User: The target is a bacterial DUF1805 domain-containing protein: MVLVGINYNYTKESEKMNWNNLSKERIELGLPLLIVKGSKGFLACGYINAETCNKTNEACAIVSGVKTHNDMVNAEIKIVSKKAEELGVKVGMKGQAALELFR
The starting antibody Fv, each chain numbered sequentially: VH: QVHLVQSGSELKKPGASVKVSCKASGYLDPYQTIKWVRQAPGQGLEWMGWIDTLYGDSAYAQGFTGRFVFSLDTSVDTAFLEISSLKTEDTGIYYCATWNYEYIPSTGLLILDYYVWGRGTLVTVSS VL: QSVLTQPPSASGTPGQSVNISCSGSSSIIGFNDVYWYQQLPGTAPKLLIYRNNKRPSGVPDRFSGSKSDTSASLAISGLRSEDEADYYCATDLGSDSEILFGGGTKLTVL

Co-folded model of the target and the binder:
Amino acid sequence: MVLVGINYNYTKESEKMNWNNLSKERIELGLPLLIVKGSKGFLACGYINAETCNKTNEACAIVSGVKTHNDMVNAEIKIVSKKAEELGVKVGMKGQAALELFR
Amino acid sequence: QVHLVQSGSELKKPGASVKVSCKASGYLDPYQTIKWVRQAPGQGLEWMGWIDTLYGDSAYAQGFTGRFVFSLDTSVDTAFLEISSLKTEDTGIYYCATWNYEYIPSTGLLILDYYVWGRGTLVTVSS
Amino acid sequence: QSVLTQPPSASGTPGQSVNISCSGSSSIIGFNDVYWYQQLPGTAPKLLIYRNNKRPSGVPDRFSGSKSDTSASLAISGLRSEDEADYYCATDLGSDSEILFGGGTKLTVL
Repeated sequence: MVLVGINYNYTKESEKMNWNNLSKERIELGLPLLIVKGSKGFLACGYINAETCNKTNEACAIVSGVKTHNDMVNAEIKIVSKKAEELGVKVGMKGQAALELFR
Repeated sequence: QVHLVQSGSELKKPGASVKVSCKASGYLDPYQTIKWVRQAPGQGLEWMGWIDTLYGDSAYAQGFTGRFVFSLDTSVDTAFLEISSLKTEDTGIYYCATWNYEYIPSTGLLILDYYVWGRGTLVTVSS
Repeated sequence: QSVLTQPPSASGTPGQSVNISCSGSSSIIGFNDVYWYQQLPGTAPKLLIYRNNKRPSGVPDRFSGSKSDTSASLAISGLRSEDEADYYCATDLGSDSEILFGGGTKLTVL
């Protein structure tokens, strides 16, 4: 049986996130500063400059237009640092998949 | 570089179904999504949603959560849009698109670059 | 759902410059890359500007893009009659992986 796509509302409800070994950080600024950190790297919002991650030799991936950590999980990654790419993180990957690689 | 080849025009009656195709030629990363966009006659571009090429997960914009189904045949790198119970207001051009990325040597970053679009498939629904 | 606002029309004469605006919130335009598409009558949209200010190969340098926190602008210098088209701005939203389009601007070259 070939699986077909799930409608937008159903997909969001079926994508339950496992937060074990991930640290969620939120700072209220003009827009929320959002980070989800694992042991190997982190997913961050547009406040974070990914060039800095390359200078510090860190794995980071950037999503934009997000207001909550759940938004980040469902967002497409826009920018990937060198160390994040070495872990298998790719541009266009959903944040959830990148967090599995950072965990 | 990926290139998207869409199927030809369709003429249908109300109540029928249509299935349009979007074949990727060239390399497609397993994590890329295929986006679908509609343009009704004389109207702007409407985002319809996406399908994930790796798992076949889909999301649909408000207003497209019923008669519109995205699907994927990974054996031939082809995404499909199926519209059932066609209405005359479904008349329009249906585009598929996917993203491309760029490696920036000066920073060492991979950055989402731009979307590659198919030429569109005209679907005409008339009695 | 955020809306990108474009003027419905713009006009100019050959040789002049025109700007087409695209307004939105800082969480949309400020944080996301802006794209511009040209749609000539009876044709598919063609990518004109990507990542705010970059041109694909084959797009002349008289087309340029810029943005601020809440708006983006497409500038067309040396206006020609073949520039008469609809112009759309677009961004990618992070939260829903949505492509958000402006309503389009019909450019008339008088």

Expert: The structures and binding effects here, however plausible, are computed rather than measured.

User: Any binding benefit from light D96->S and E98->I in CDR-L3, where neither original residue steadily touches the target?

Expert: No predicted benefit, no harm. Light S96 hydrogen-bonds to target Y8 and light I98 meets target I6, apparently to little net effect. The start remains the running best.

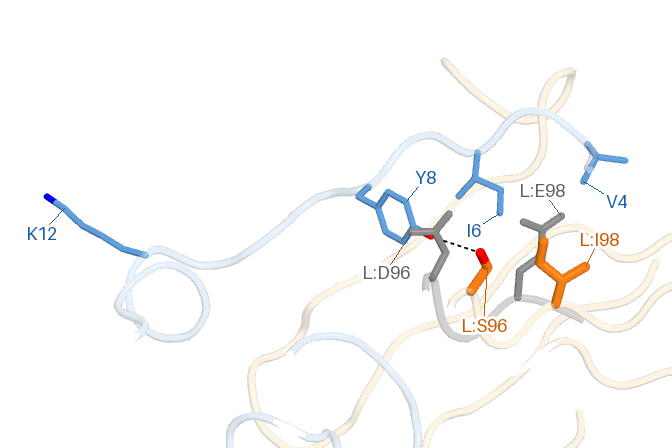
Light D96->S and E98->I near target I6 and Y8, with old side chains gray, new ones orange and target residues blue. Throughout, dashed lines are the polar contacts of just the one model drawn; the text follows the consensus of the predictions, so the two can differ.

User: What's the verdict on heavy K35->V and S58->L? K35, in CDR-H1, salt-bridges target E76, and S58, in CDR-H2, rests against target G5.

Expert: Unfavorable: weaker predicted binding, with no reliable placement. Valine cannot pair with a negative charge, which may explain it, though the leucine could contribute.

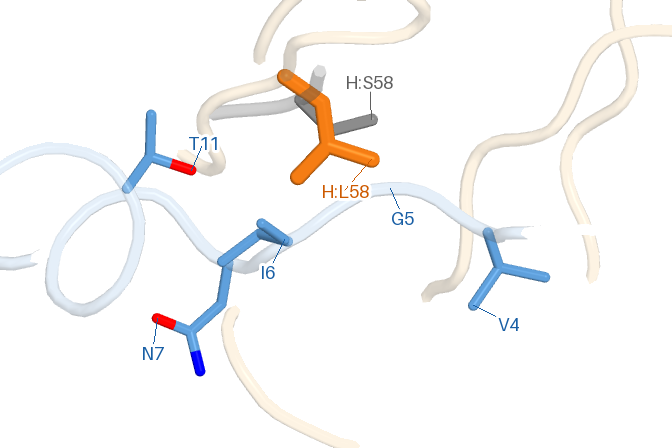
Heavy S58->L, overlaid on the earlier pose, near target G5 and N7.

User: Say we engineer heavy L110->P and I111->L into CDR-H3. L110 touches target E85 and shares a backbone hydrogen bond with V80; I111 contacts target I79. Gain, loss or no real change?

Expert: No real change is predicted, so neither is kept. The pose shifts, and proline, lacking an amide hydrogen, loses that bond but nestles against target V80, E85 and V91. Heavy L111 still meets target I79. New packing may offset the lost bonding.

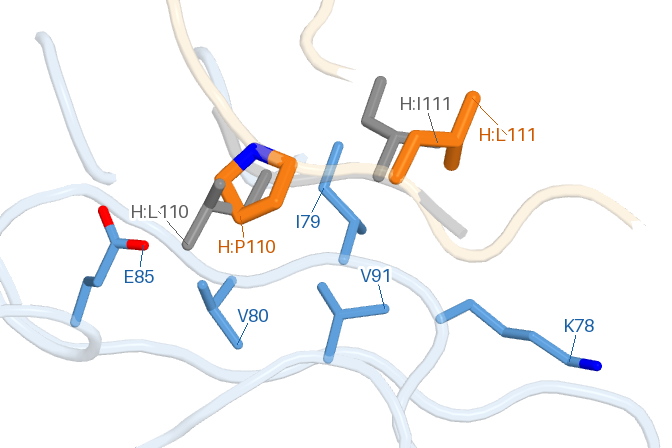
Heavy L110->P and I111->L beside target I79, V80, E85 and V91.

User: Will heavy Y101->I with I111->T bind worse? These CDR-H3 residues lean on target V91 and I79, respectively.

Expert: No, better by prediction, making this the running best. In a shifted pose, heavy I101 still covers target V91, heavy T111 hydrogen-bonds to the target K78 backbone, and heavy W99 bonds to target E76. The added polar contacts may help, but neither replacement is isolated.

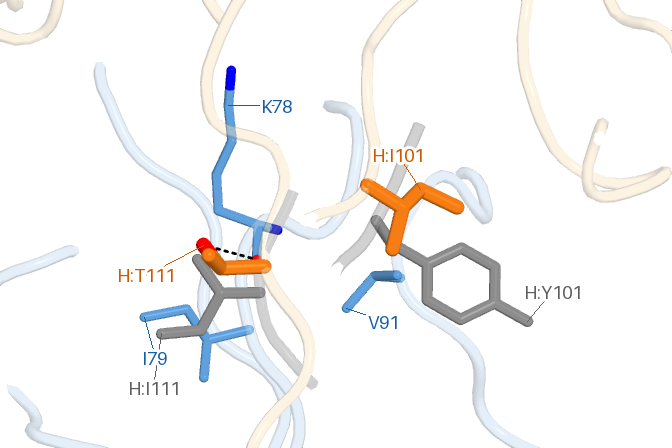
Heavy Y101->I and I111->T beside target K78, I79 and V91.

User: Will the target be held less tightly after heavy L109->T and light D96->N? L109, in CDR-H3, touches target I79, and D96 now touches target I6.

Expert: Yes, far less tightly in the model, which finds no dependable pose. Threonine may be too short and polar to cover target I79, though light 96 also loses its charge.

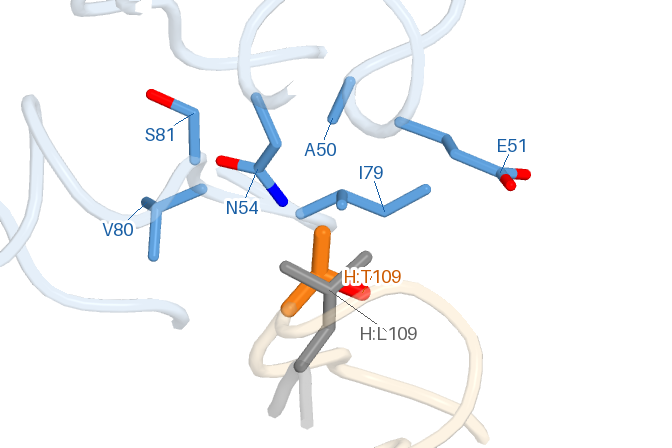
Heavy L109->T near target A50, E51 and I79.

User: Any benefit from heavy L109->E and light N32->M? L109 lies against target I79, while N32, in CDR-L1, grazes target G65.

Expert: None. It's a large predicted liability, and the docking is uncertain. Glutamate would put a charge beside hydrophobic target I79 and acidic E51. Both losses suggest heavy 109 prefers a nonpolar side chain, without proving it.

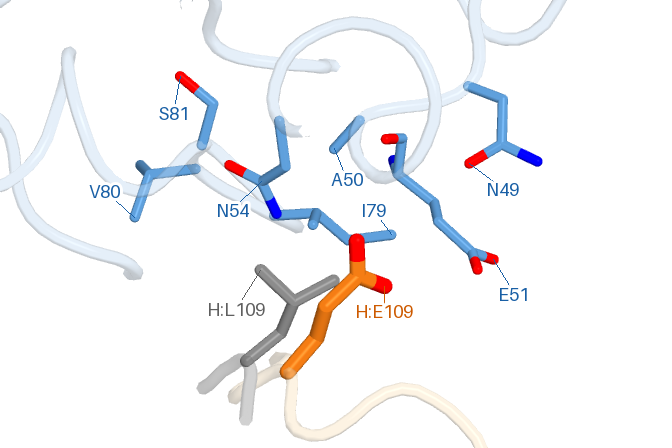
Heavy L109->E near target E51 and I79.

User: What's the verdict on light F31->L and S95->D? F31, in CDR-L1, covers target L31, G65 and K67. S95, in CDR-L3, touches target D71 and bonds backbone to backbone with G65.

Expert: Unfavorable: much weaker predicted binding, with no settled pose. Leucine lacks the ring's broad face, and aspartate may repel target D71.

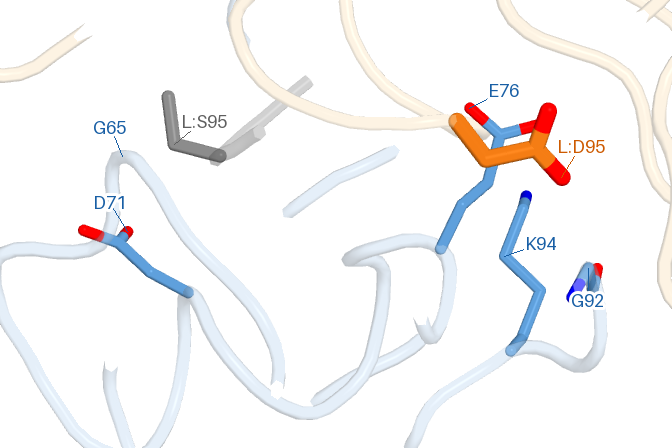
Light S95->D, overlaid on the earlier pose, near target G65, D71 and E76.

User: Say we introduce heavy Y31->R and light D92->Q. Y31, in CDR-H1, rests on target K90 and M93; D92, in CDR-L3, salt-bridges target K78 near E76. Gain, loss or neither?

Expert: A large predicted loss, leaving the pose unresolved. Arginine would bring positive charge toward target K90, and glutamine gives up the salt bridge; either could be responsible.

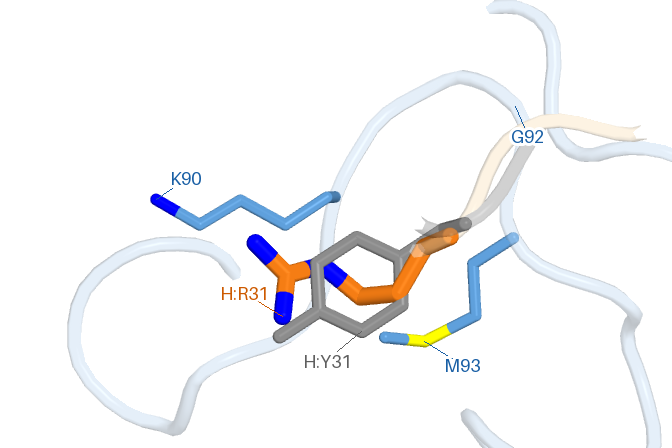
Heavy Y31->R near target K90, G92 and M93.

User: Will light F31->M with D96->W bind worse? F31 contacts target L31, G65 and K67, and D96 contacts target I6.

Expert: Yes, far worse as modelled, without a trustworthy pose. Flexible methionine may substitute poorly for a flat ring, and tryptophan may not fit.

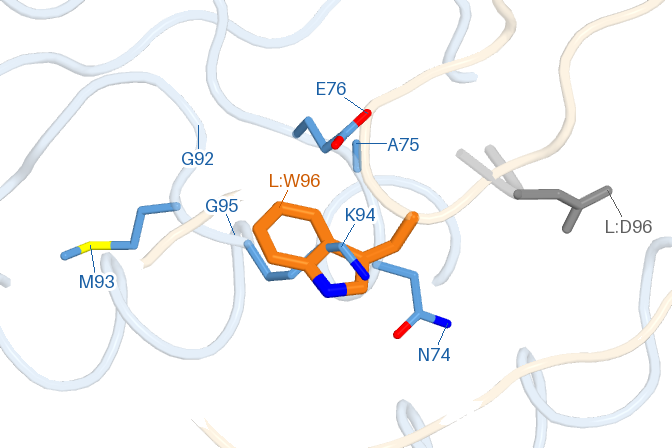
Light D96->W, overlaid on the earlier pose, near target N74, E76 and K94.

User: Is the target held less tightly after light G94->F and S97->T in CDR-L3? G94 skims target S64 to V66, D71, N74 and A75. S97 touches target E76 and hydrogen-bonds to the N74 backbone.

Expert: Yes, much less tightly by prediction, and no clear pose emerges. With so many neighbors around the glycine, a ring probably lacks room.

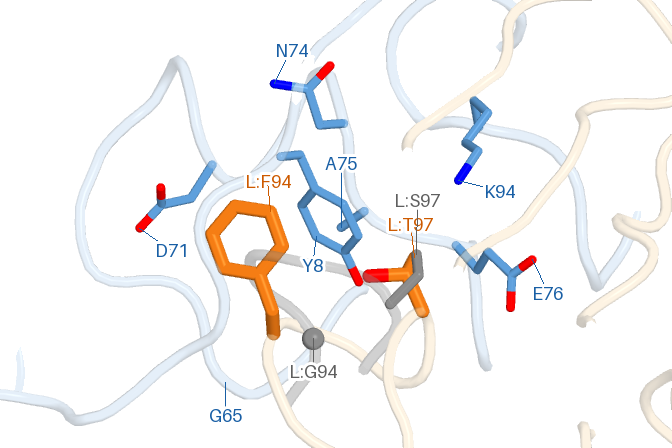
Light G94->F and S97->T near target G65, N74, A75 and E76.

User: Any benefit from heavy L112->V and light F31->H? L112, in CDR-H3, pairs backbones with target K78 and touches K78, V91 and G92. F31 covers the target L31 patch.

Expert: None. It's a predicted liability, with the placement in doubt. Valine has less reach and histidine is more polar, so either hydrophobic contact might suffer.

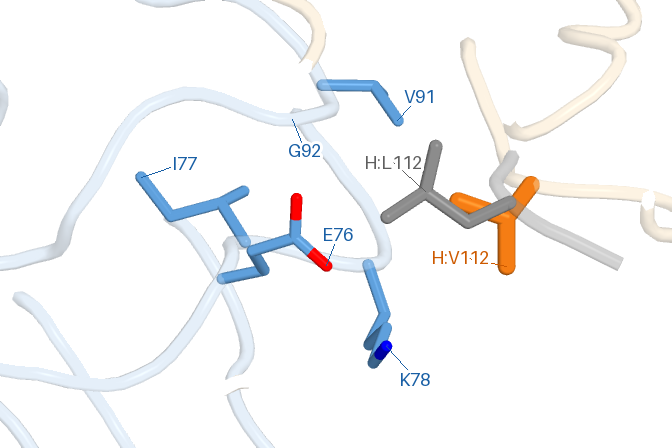
Heavy L112->V near target K78, V91 and G92.

User: What's the verdict on light G94->I with S97->T? Again, G94 skims the target around G65, and S97 bonds to target N74.

Expert: Unfavorable: far weaker computed binding, with no convincing pose. Crowding at light 94 is again plausible, but both candidates share the threonine, so it could be the cause.

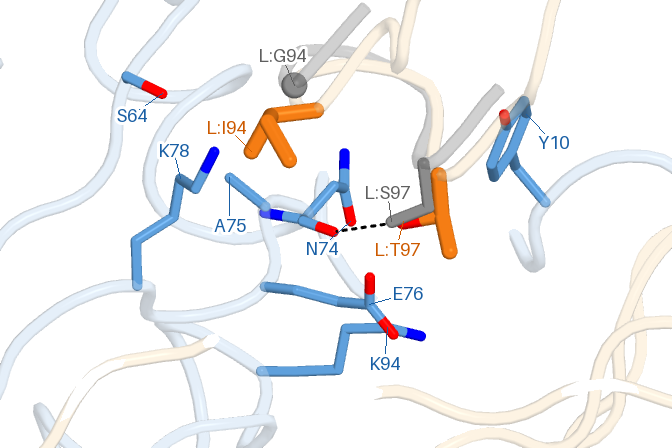
Light G94->I and S97->T near target S64, N74 and E76.

User: Say we make heavy L110->R and light E98->I. L110 now touches target V91, and E98 has no steady partner. Gain, loss or neither?

Expert: A predicted gain, and both join the running best. Heavy R110 salt-bridges target E85 and restores the backbone bond to V80, while light I98 meets target I6. Charge pairing is a likely contributor, since the isoleucine brought no gain earlier, albeit with a different partner.

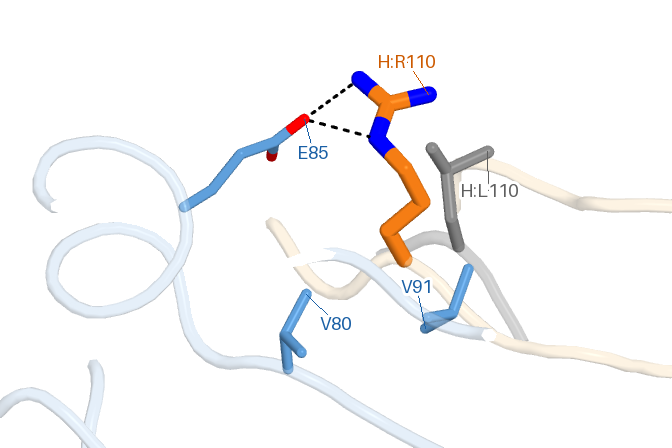
Heavy L110->R beside target V80, E85 and V91.

User: Will heavy T107->I with light G94->Y bind worse? T107, in CDR-H3, touches target E51 and bonds through its backbone to N54. G94 brushes target S64, G65, A75 and E76.

Expert: Yes, far worse in the prediction. Heavy I107 keeps those contacts and light Y94 presses on target S64, but heavy R110 loses its bond to target V80. Bulk at light 94 may pry the interface apart, consistent with the earlier replacements there.

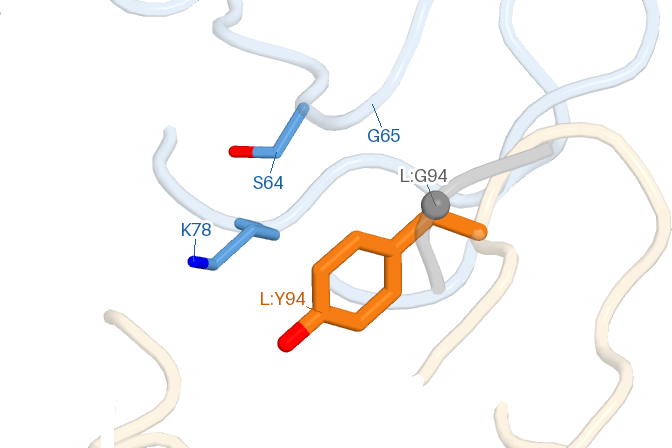
Light G94->Y near target S64, G65 and K78.

User: Is the target held less tightly after heavy A59->F and L112->I? A59, in CDR-H2, touches target Y8. L112 pairs backbones with target K78 and contacts V91.

Expert: Yes, much less tightly as computed. Yet heavy I112 keeps its contacts and heavy F59 adds target Y10, so the contacts don't explain the drop.

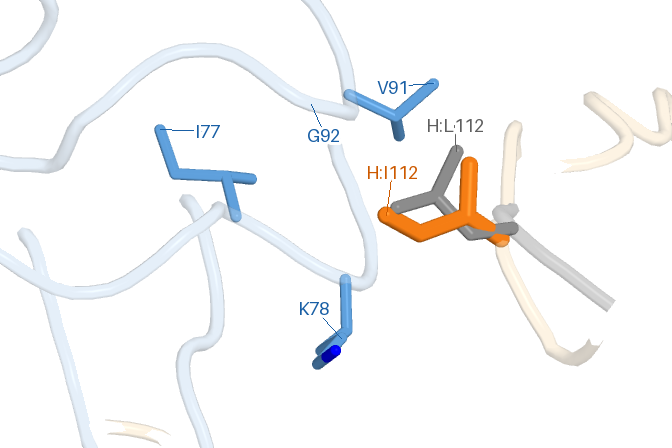
Heavy L112->I beside target K78, V91 and G92.

User: Any benefit from heavy P30->D and D57->E? P30, in CDR-H1, has no steady target contact; D57, in CDR-H2, rests on target Y10.

Expert: Yes, a predicted benefit, and both enter the running best. Heavy E57 keeps target Y10 and salt-bridges K94, despite nearby E13, while heavy S58 gains a bond to target N9. Glutamate's longer reach may help, though heavy D30, still without a partner, could act indirectly.

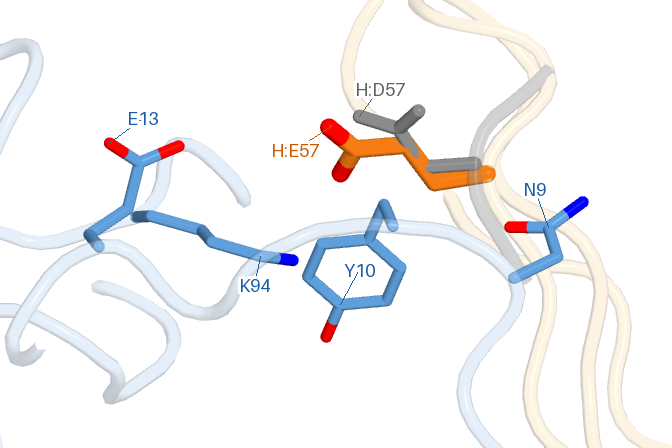
Heavy D57->E among target N9, Y10, E13 and K94.

User: What's the verdict on heavy T53->S and light F31->G? T53, in CDR-H2, makes no steady contact. F31 spans target L31 and G65 to K67.

Expert: Unfavorable: much weaker predicted binding. Light G31 only grazes target G65, the pose shifts, and heavy E57 and S58 lose their hold on target Y10 and N9. Removing the ring is the likelier cause.

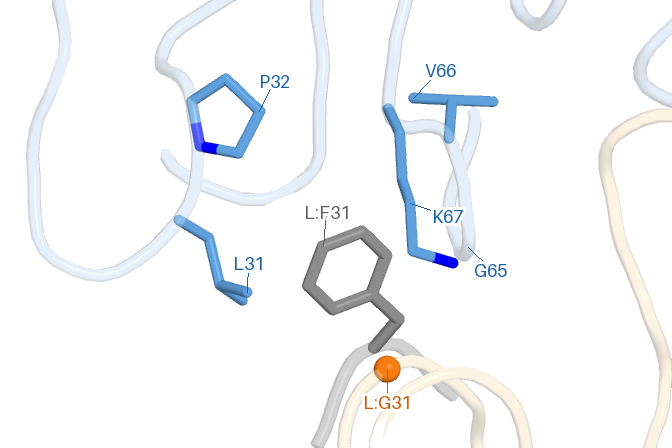
Light F31->G near target L31, G65, V66 and K67.

User: Which design comes out best?

Expert: The one carrying heavy P30->D, D57->E, Y101->I, L110->R and I111->T, plus light E98->I. It has a confidently modelled interface and is predicted to bind far better than the start: VH: QVHLVQSGSELKKPGASVKVSCKASGYLDDYQTIKWVRQAPGQGLEWMGWIDTLYGESAYAQGFTGRFVFSLDTSVDTAFLEISSLKTEDTGIYYCATWNIEYIPSTGLRTLDYYVWGRGTLVTVSS VL: QSVLTQPPSASGTPGQSVNISCSGSSSIIGFNDVYWYQQLPGTAPKLLIYRNNKRPSGVPDRFSGSKSDTSASLAISGLRSEDEADYYCATDLGSDSIILFGGGTKLTVL

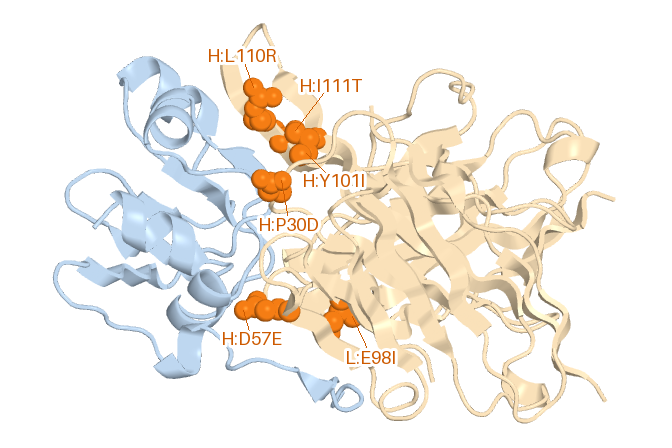
The final complex, with the target pale blue, the binder pale orange and changed side chains as orange spheres.

User: What does this target want from a binder?

Expert: The predictions favor a CDR-H3 that pairs backbones with the target's K78 to V80 strand, with leucines at heavy 109 and 112 and isoleucine at heavy 101 covering target I79 and V91. They favor complementary charges around it: heavy K35 for target E76, heavy R110 for target E85, heavy E57 for target K94 and light D92 for target K78. Aromatic rings suit light 31, against target L31 and G65 to K67, and heavy 31, against target K90 and M93.

They argue against bulk at light 94, polar side chains at heavy 109, beta-branched ones at heavy 112, losing the light F31 ring and breaking salt bridges. Every candidate changes two residues, so each preference remains an inference.